Student: What are the starting sequences, and how does the binder sit?

Tutor: The target is bacterial alkylmercury lyase: MIDQDLTQQAFTTILKHFVATGRAPHYGELANALEVGMEEAREVQRAAVEASPIASCWLAHDTDHIESYAPFSNVPTQYLISVDGTRKWYGQCGMESLAVRWLFPGQEVVVESRCLDCGESIRVRARDEEILEIEPETAVGYMPSPFAASRVGSAAFN

The binder is a nanobody, numbered sequentially: EVQLQASGGGLVQAGGSLRLSCAASRSILSMFLLGWYRQAPGKQRELVASISILDITYYPDSVKGRFAISRDNAENTVYLQMNSLKPEDTAVYYCNTGDSFDERFWGQGTQVTVSS

Predicted complex (target, then binder):
Amino acid sequence: MIDQDLTQQAFTTILKHFVATGRAPHYGELANALEVGMEEAREVQRAAVEASPIASCWLAHDTDHIESYAPFSNVPTQYLISVDGTRKWYGQCGMESLAVRWLFPGQEVVVESRCLDCGESIRVRARDEEILEIEPETAVGYMPSPFAASRVGSAAFN
Amino acid sequence: EVQLQASGGGLVQAGGSLRLSCAASRSILSMFLLGWYRQAPGKQRELVASISILDITYYPDSVKGRFAISRDNAENTVYLQMNSLKPEDTAVYYCNTGDSFDERFWGQGTQVTVSS
């Protein structure tokens, strides 16, 4: 049985590492951060990924390496997320990319992506509960509702 | 599906202090954003403090320097320390998650009344 407190610490530790470095930790880095052995770190990492309330967390196929850890992607995607113009991450989907604003209250978050139908650039600028700008303004067709709608999951922008 | 219930309000004279508590029905460790909101009669609900899972805080100018949000993950509790209270701080205070993916539940808040 895996320790729930350690799993919750791992969840937060992985997110903080992503924010600080732009990538997920290797489970050896997680082991050092949690002050546990390598085998326990592998187990707790898998538990944190599987217990995530957000569906877009998984390990790369047949490995112990994090490929997606919502709201971030550990591999390049079409979703480029920036905060205050300088820090950049890849997102897994449009809604998860916008959820980055909840990590940085009071700060502007910009998500850049491509339209799934035509390939044109889409840019959304948000701060807290407000969507400040959508370019082009017509890029609302497949967004399911205002970005303020509450849902847990990984709905993609279209 | 999280239940968040605010308490600790009351009547206080201007310049006084209060500490509000918000009890959660499940662990708050994994919640991206926790916040305190207030609503005065006839006005829209407004955010007065928030704290992210990264421990980044935000306060609007109207309360900055007077209010402090904190959390205790072991007790699943969020706090709002309110100092130098003014009559315009009179409102019902609520806590909730700022996570736009969750349906928000605005249960009973706690009334804060600041007399002159």

Structures and outcomes here are computational calls from modelled interfaces, with nothing measured. CDR1 and CDR2 cover a largely hydrophobic target patch including Phe11, Leu15 and Trp102 through Pro105. Binder Ser52 hydrogen-bonds to target Leu103's backbone, while binder Asp55 and Arg104 form salt bridges with target Lys16 and Glu129.

Student: The first round changes aspartate 55 to arginine, threonine 57 to tyrosine and aspartate 99 to glycine. Asp55 pairs with target Lys16; the others graze target Pro105 and Trp102. Is this a downgrade?

Tutor: Yes, a predicted downgrade. Arg55 pairs with target Glu129 in a different pose, perhaps because Lys16 repels it.

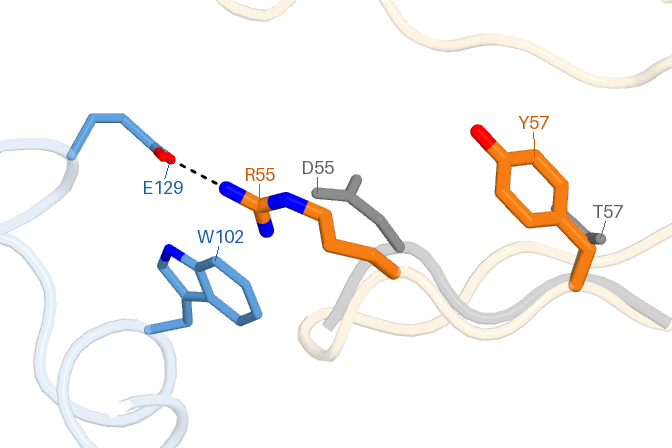
Aspartate 55 to arginine and threonine 57 to tyrosine near target Trp102 and Glu129, with old side chains gray, new ones orange and target residues blue. Dashes in these pictures mark polar contacts in a single prediction; the description keeps to bonds found in a majority of the models.

Student: Leu54 rests against target Lys16, Val19, Leu103 and Phe104. Is leucine 54 to glycine favourable?

Tutor: No, it is predicted to be unfavourable. Glycine only skims that surface and the pose shifts, probably because nothing fills the hydrophobic space.

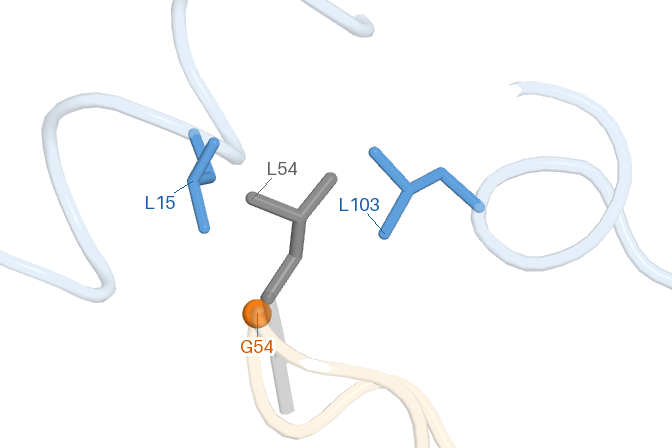
Leucine 54 to glycine beside target Leu15 and Leu103.

Student: Met31 has no steady target contact. Is binding better or worse after methionine 31 to isoleucine?

Tutor: Better, as modelled, and this becomes the parent, the design later rounds build on. Ile31 has no steady contact either, so contacts don't explain the gain.

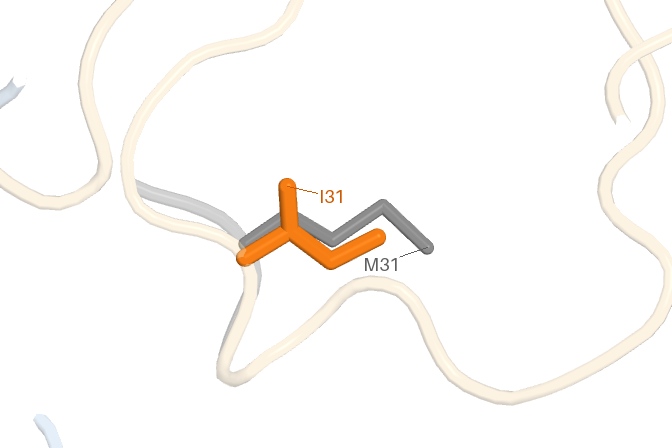
Methionine 31 to isoleucine, with no target residue nearby.

Student: Next come leucine 29 to isoleucine, isoleucine 56 to glutamate and aspartate 102 to alanine. The old residues touch target Gln8, Phe104 with Pro105, and Ala149, respectively. A downgrade?

Tutor: No, essentially a lateral move in the prediction, so the parent stays. Ile29 keeps Gln8, Glu56 keeps only Pro105, and Ala102 loses contact, suggesting some tolerance here.

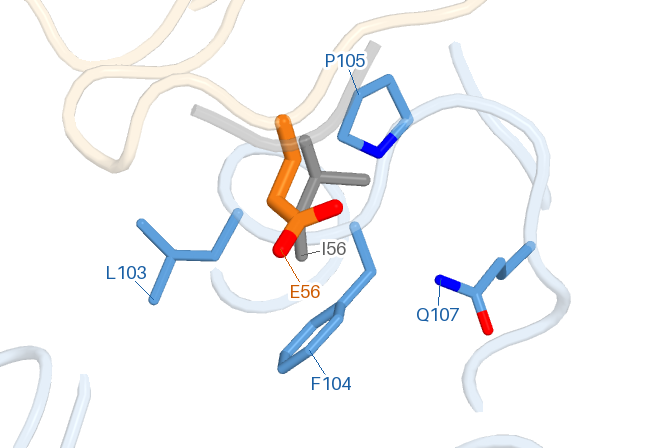
Isoleucine 56 to glutamate beside target Phe104 and Pro105.

Student: Consider serine 30 to glutamate, isoleucine 53 to glutamate, leucine 54 to methionine and phenylalanine 101 to glutamate. Ser30 touches target Phe11 and Pro53, Ile53 and Leu54 flank target Leu15, and Phe101 meets target Met95. Favourable?

Tutor: No, strongly unfavourable by prediction. No reliable pose emerges. Three new negative charges against largely nonpolar surface plausibly cost too much.

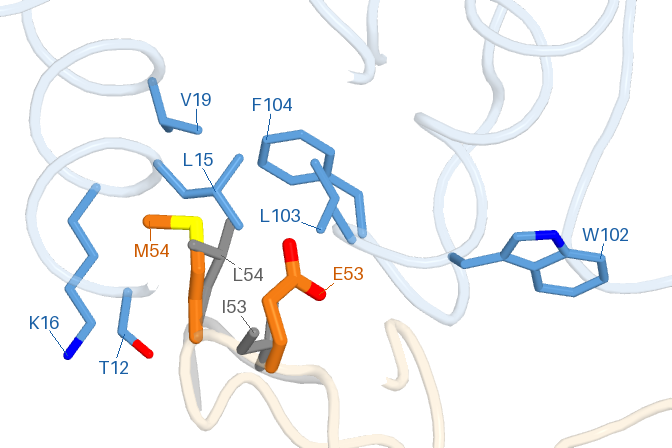
Leucine 54 to methionine and isoleucine 53 to glutamate, overlaid on the parent's pose near target Leu15 and Leu103.

Student: What about serine 30 to glutamate, leucine 33 to proline and tyrosine 58 to valine? Ser30 meets target Phe11, Leu33 target Trp102 and Pro105, and Tyr58 target Pro105 and Gly106. Better or worse?

Tutor: Much worse, the prediction says. The pose shifts, Glu30 loses contact, Pro33 keeps only Trp102 and Val58 only Pro105. Thinner packing may be responsible.

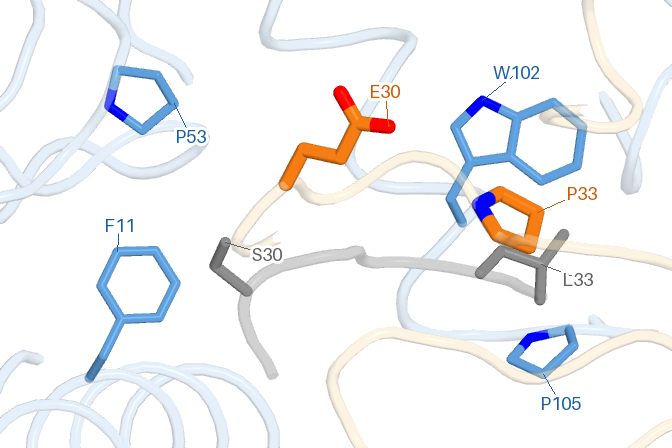
Leucine 33 to proline and serine 30 to glutamate near target Phe11, Trp102 and Pro105.

Student: Now serine 30 to lysine, with leucine 33, leucine 54 and isoleucine 56 each to phenylalanine. Ser30 meets target Phe11, and the others line target Trp102 through Pro105. A downgrade?

Tutor: Yes, a large predicted one. Lys30 hydrogen-bonds to target Gln8, but Phe56 loses contact and binder Ser52 loses its hydrogen bond. Three rings may be too bulky together.

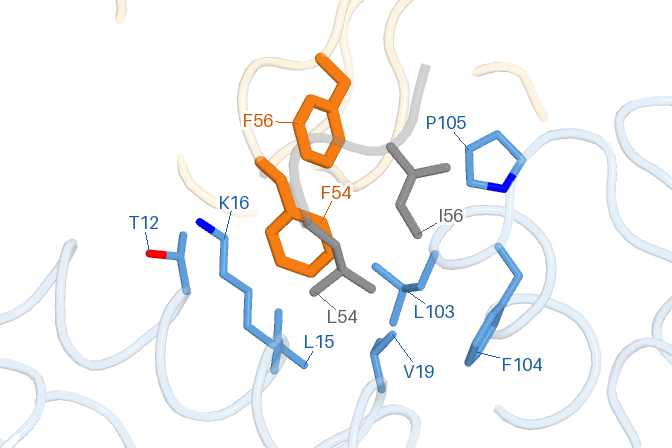
Leucine 54 and isoleucine 56 to phenylalanine near target Leu103, Phe104 and Pro105.

Student: Phe32 sits among target Ile54, Pro71, Trp102 and Leu103, while Leu54 and Tyr58 cover target Leu103 through Gly106. Are phenylalanine 32 to methionine, leucine 54 to glutamine and tyrosine 58 to threonine favourable?

Tutor: No, the computed loss is large. Met32 keeps most contacts, but Gln54 retains only Leu103, Thr58 disengages, and binder Ser52's hydrogen bond goes. Lost hydrophobic coverage is a likely cause.

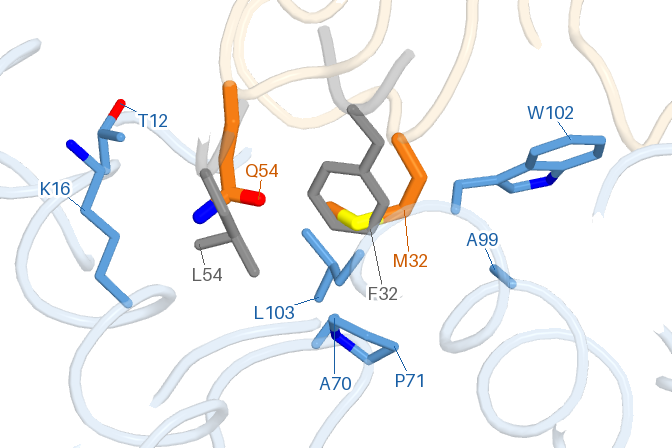
Phenylalanine 32 to methionine and leucine 54 to glutamine near target Pro71, Trp102 and Leu103.

Student: Tyr58 lies over target Pro105 and Gly106. Better or worse with tyrosine 58 to glutamate alone?

Tutor: Far worse, as modelled. Glu58 keeps Pro105 but approaches target Asp128, so charge repulsion probably compounds the loss of the ring.

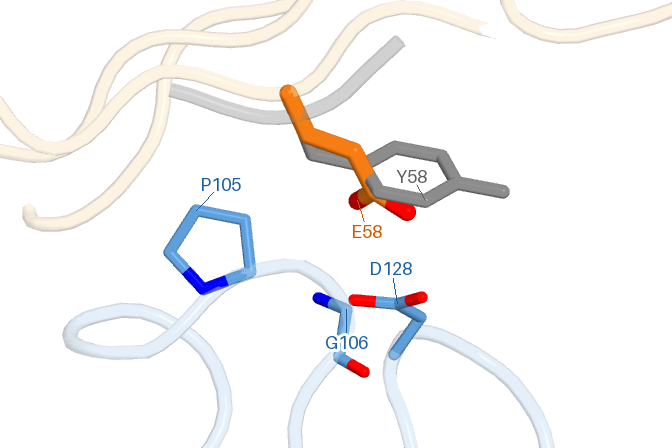
Tyrosine 58 to glutamate near target Pro105, Gly106 and Asp128.

Student: Take serine 30 to leucine, aspartate 55 to glutamate and aspartate 99 to methionine. The old residues meet target Phe11, Lys16 and Trp102, respectively. A downgrade?

Tutor: No, a predicted lateral move, leaving the parent unchanged. Leu30 touches target Gln8 and Phe11, and Met99 target Pro53. Glu55 hardly reaches Lys16, so that salt bridge seems dispensable.

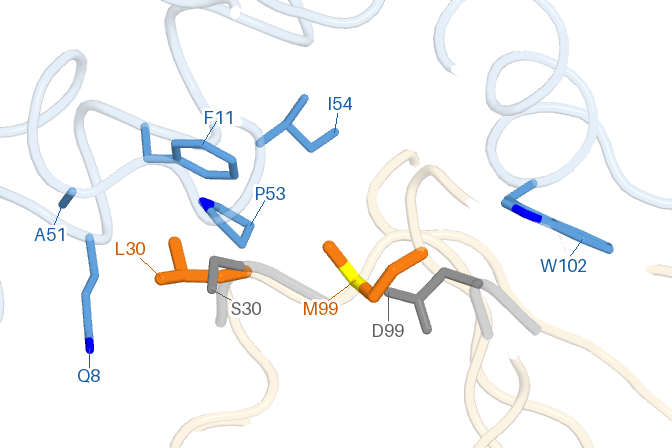
Serine 30 to leucine and aspartate 99 to methionine near target Phe11, Pro53 and Trp102.

Student: Are leucine 33 to proline, serine 50 to asparagine, threonine 57 to serine and arginine 104 to serine favourable? Leu33 contacts target Trp102 and Pro105, Ser50 and Thr57 brush Pro105, and Arg104 pairs with target Glu129.

Tutor: They are predicted to be neutral, so the parent stands. The salt bridge goes, but in a shifted pose Pro33 keeps both contacts, Asn50 meets Pro105 and Ile31 reaches the target, possibly compensating. Proline alone therefore seems unlikely to explain the sixth round.

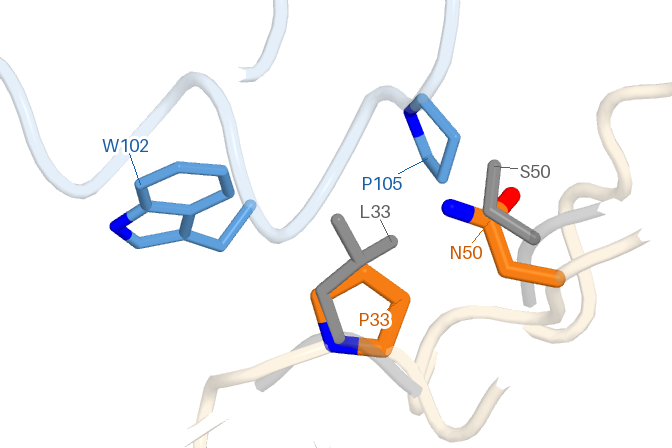
Leucine 33 to proline and serine 50 to asparagine beside target Trp102 and Pro105.

Student: Ser30 touches target Phe11 and Pro53, Phe101 touches target Met95, and Glu103 has no steady partner. Better or worse after serine 30 to histidine, phenylalanine 101 to glutamine and glutamate 103 to arginine?

Tutor: Better, by prediction, and all three carry forward. His30 keeps both contacts and Arg103 stays unengaged. The pose shifts, Gln101 hydrogen-bonds to target Glu96, and binder Asp102 bonds with target Arg101 and Trp102. These polar links may outweigh the lost Lys16 salt bridge, though no substitution is isolated.

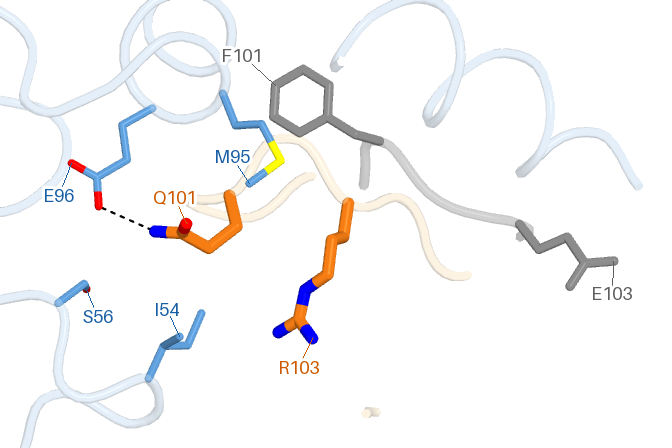
Phenylalanine 101 to glutamine and glutamate 103 to arginine near target Met95 and Glu96.

Student: Then serine 50 and isoleucine 56 each to leucine, and arginines 103 and 104 each to tyrosine. Ser50 grazes target Pro105, Ile56 covers it and Phe104, Arg103 is free, and Arg104 meets target Trp102 and Glu129. A downgrade?

Tutor: Yes, a steep computed downgrade. Leu50 reaches target Pro105 and Asp128, Leu56 loses Phe104, and neither tyrosine engages. Binder Ser52's hydrogen bond disappears, perhaps because added bulk displaces CDR2.

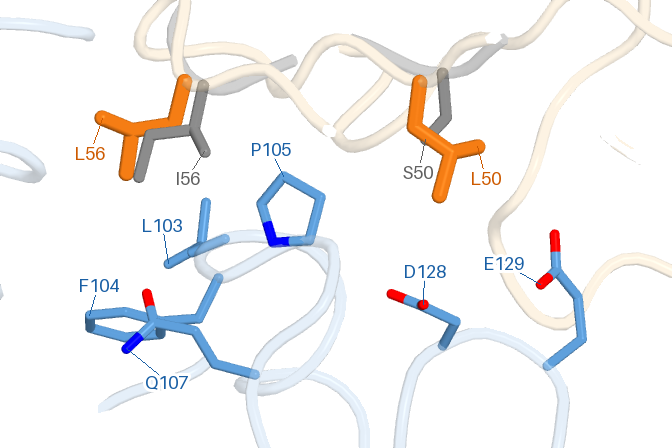
Isoleucine 56 and serine 50 to leucine near target Phe104, Pro105 and Asp128.

Student: Are serine 27 to isoleucine, tyrosine 58 to histidine, glycine 98 to isoleucine and aspartate 102 to serine favourable? Ser27 is unengaged, Tyr58 covers target Pro105 and Gly106, Gly98 grazes target Trp102, and Asp102 bonds with target Arg101 and Trp102.

Tutor: Yes, predicted favourable, making a new parent. Ile27 reaches target Gln4 and Ile98 presses against Trp102. His58 preserves the ring's contacts, and Ser102 keeps the hydrogen bond without the salt bridge. Added packing plausibly helps, but the credit can't be divided.

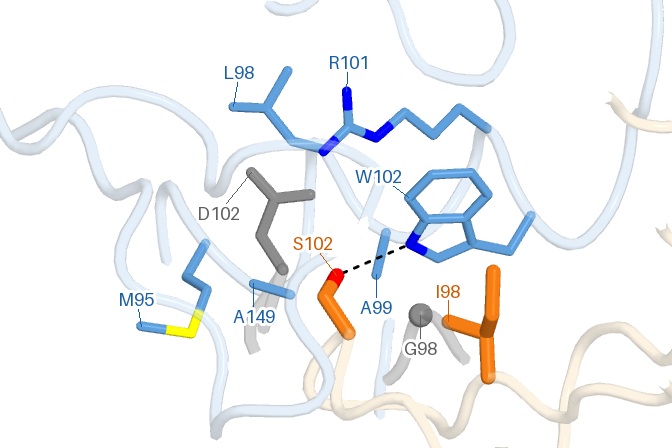
Aspartate 102 to serine and glycine 98 to isoleucine near target Arg101 and Trp102.

Student: Binder Ser52 and Ser102 hydrogen-bond to target Leu103 and Trp102, while Asp99 and Ser100 skim target Pro53. Better or worse after serine 52 to leucine, aspartate 99 to glutamate, serine 100 to asparagine and serine 102 to glycine?

Tutor: Far worse, as predicted. Glu99 settles on Pro53 and Asn100 bonds to target Ala70's backbone, but both serine hydrogen bonds vanish and Leu54 loses packing, which probably outweighs those gains.

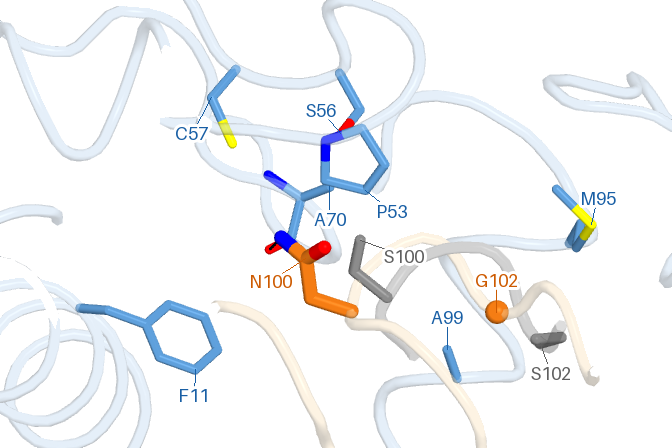
Serine 100 to asparagine and serine 102 to glycine near target Phe11, Ala70 and Met95.

Student: Which design is best overall?

Tutor: The one combining rounds three, twelve and fourteen, with a confidently modelled interface and far better predicted binding than the start: EVQLQASGGGLVQAGGSLRLSCAASRIILHIFLLGWYRQAPGKQRELVASISILDITHYPDSVKGRFAISRDNAENTVYLQMNSLKPEDTAVYYCNTIDSQSRRFWGQGTQVTVSS

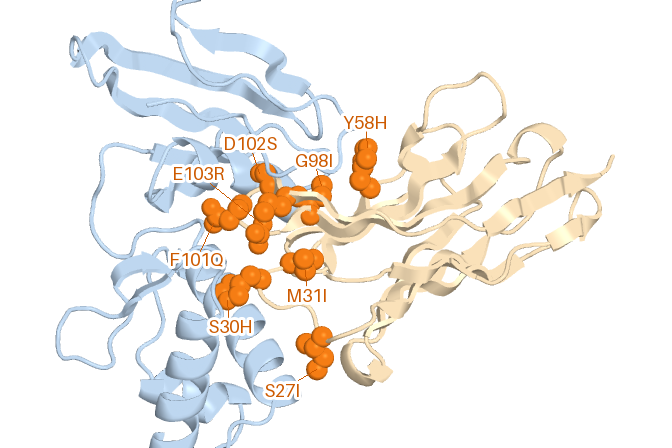
The final complex, with the target pale blue, the binder pale orange and substituted side chains as orange spheres.

Student: What does this target want from a binder?

Tutor: The predictions favour hydrophobic side chains at binder positions 32, 53, 54 and 98, covering target Phe11, Leu15, Trp102 and Leu103. They favour a ring at 58 over target Pro105, and a small hydrogen-bonding residue at 52, since every variant seen to lose that bond fares far worse. Ile31 helps for unclear reasons, while His30, Gln101 and Ser102 supply hydrogen bonds in the best design. Individual salt bridges seem negotiable. The predictions argue against removing Leu54's side chain, crowding CDR2, or placing negative charge near target Asp128 or across the hydrophobic patch.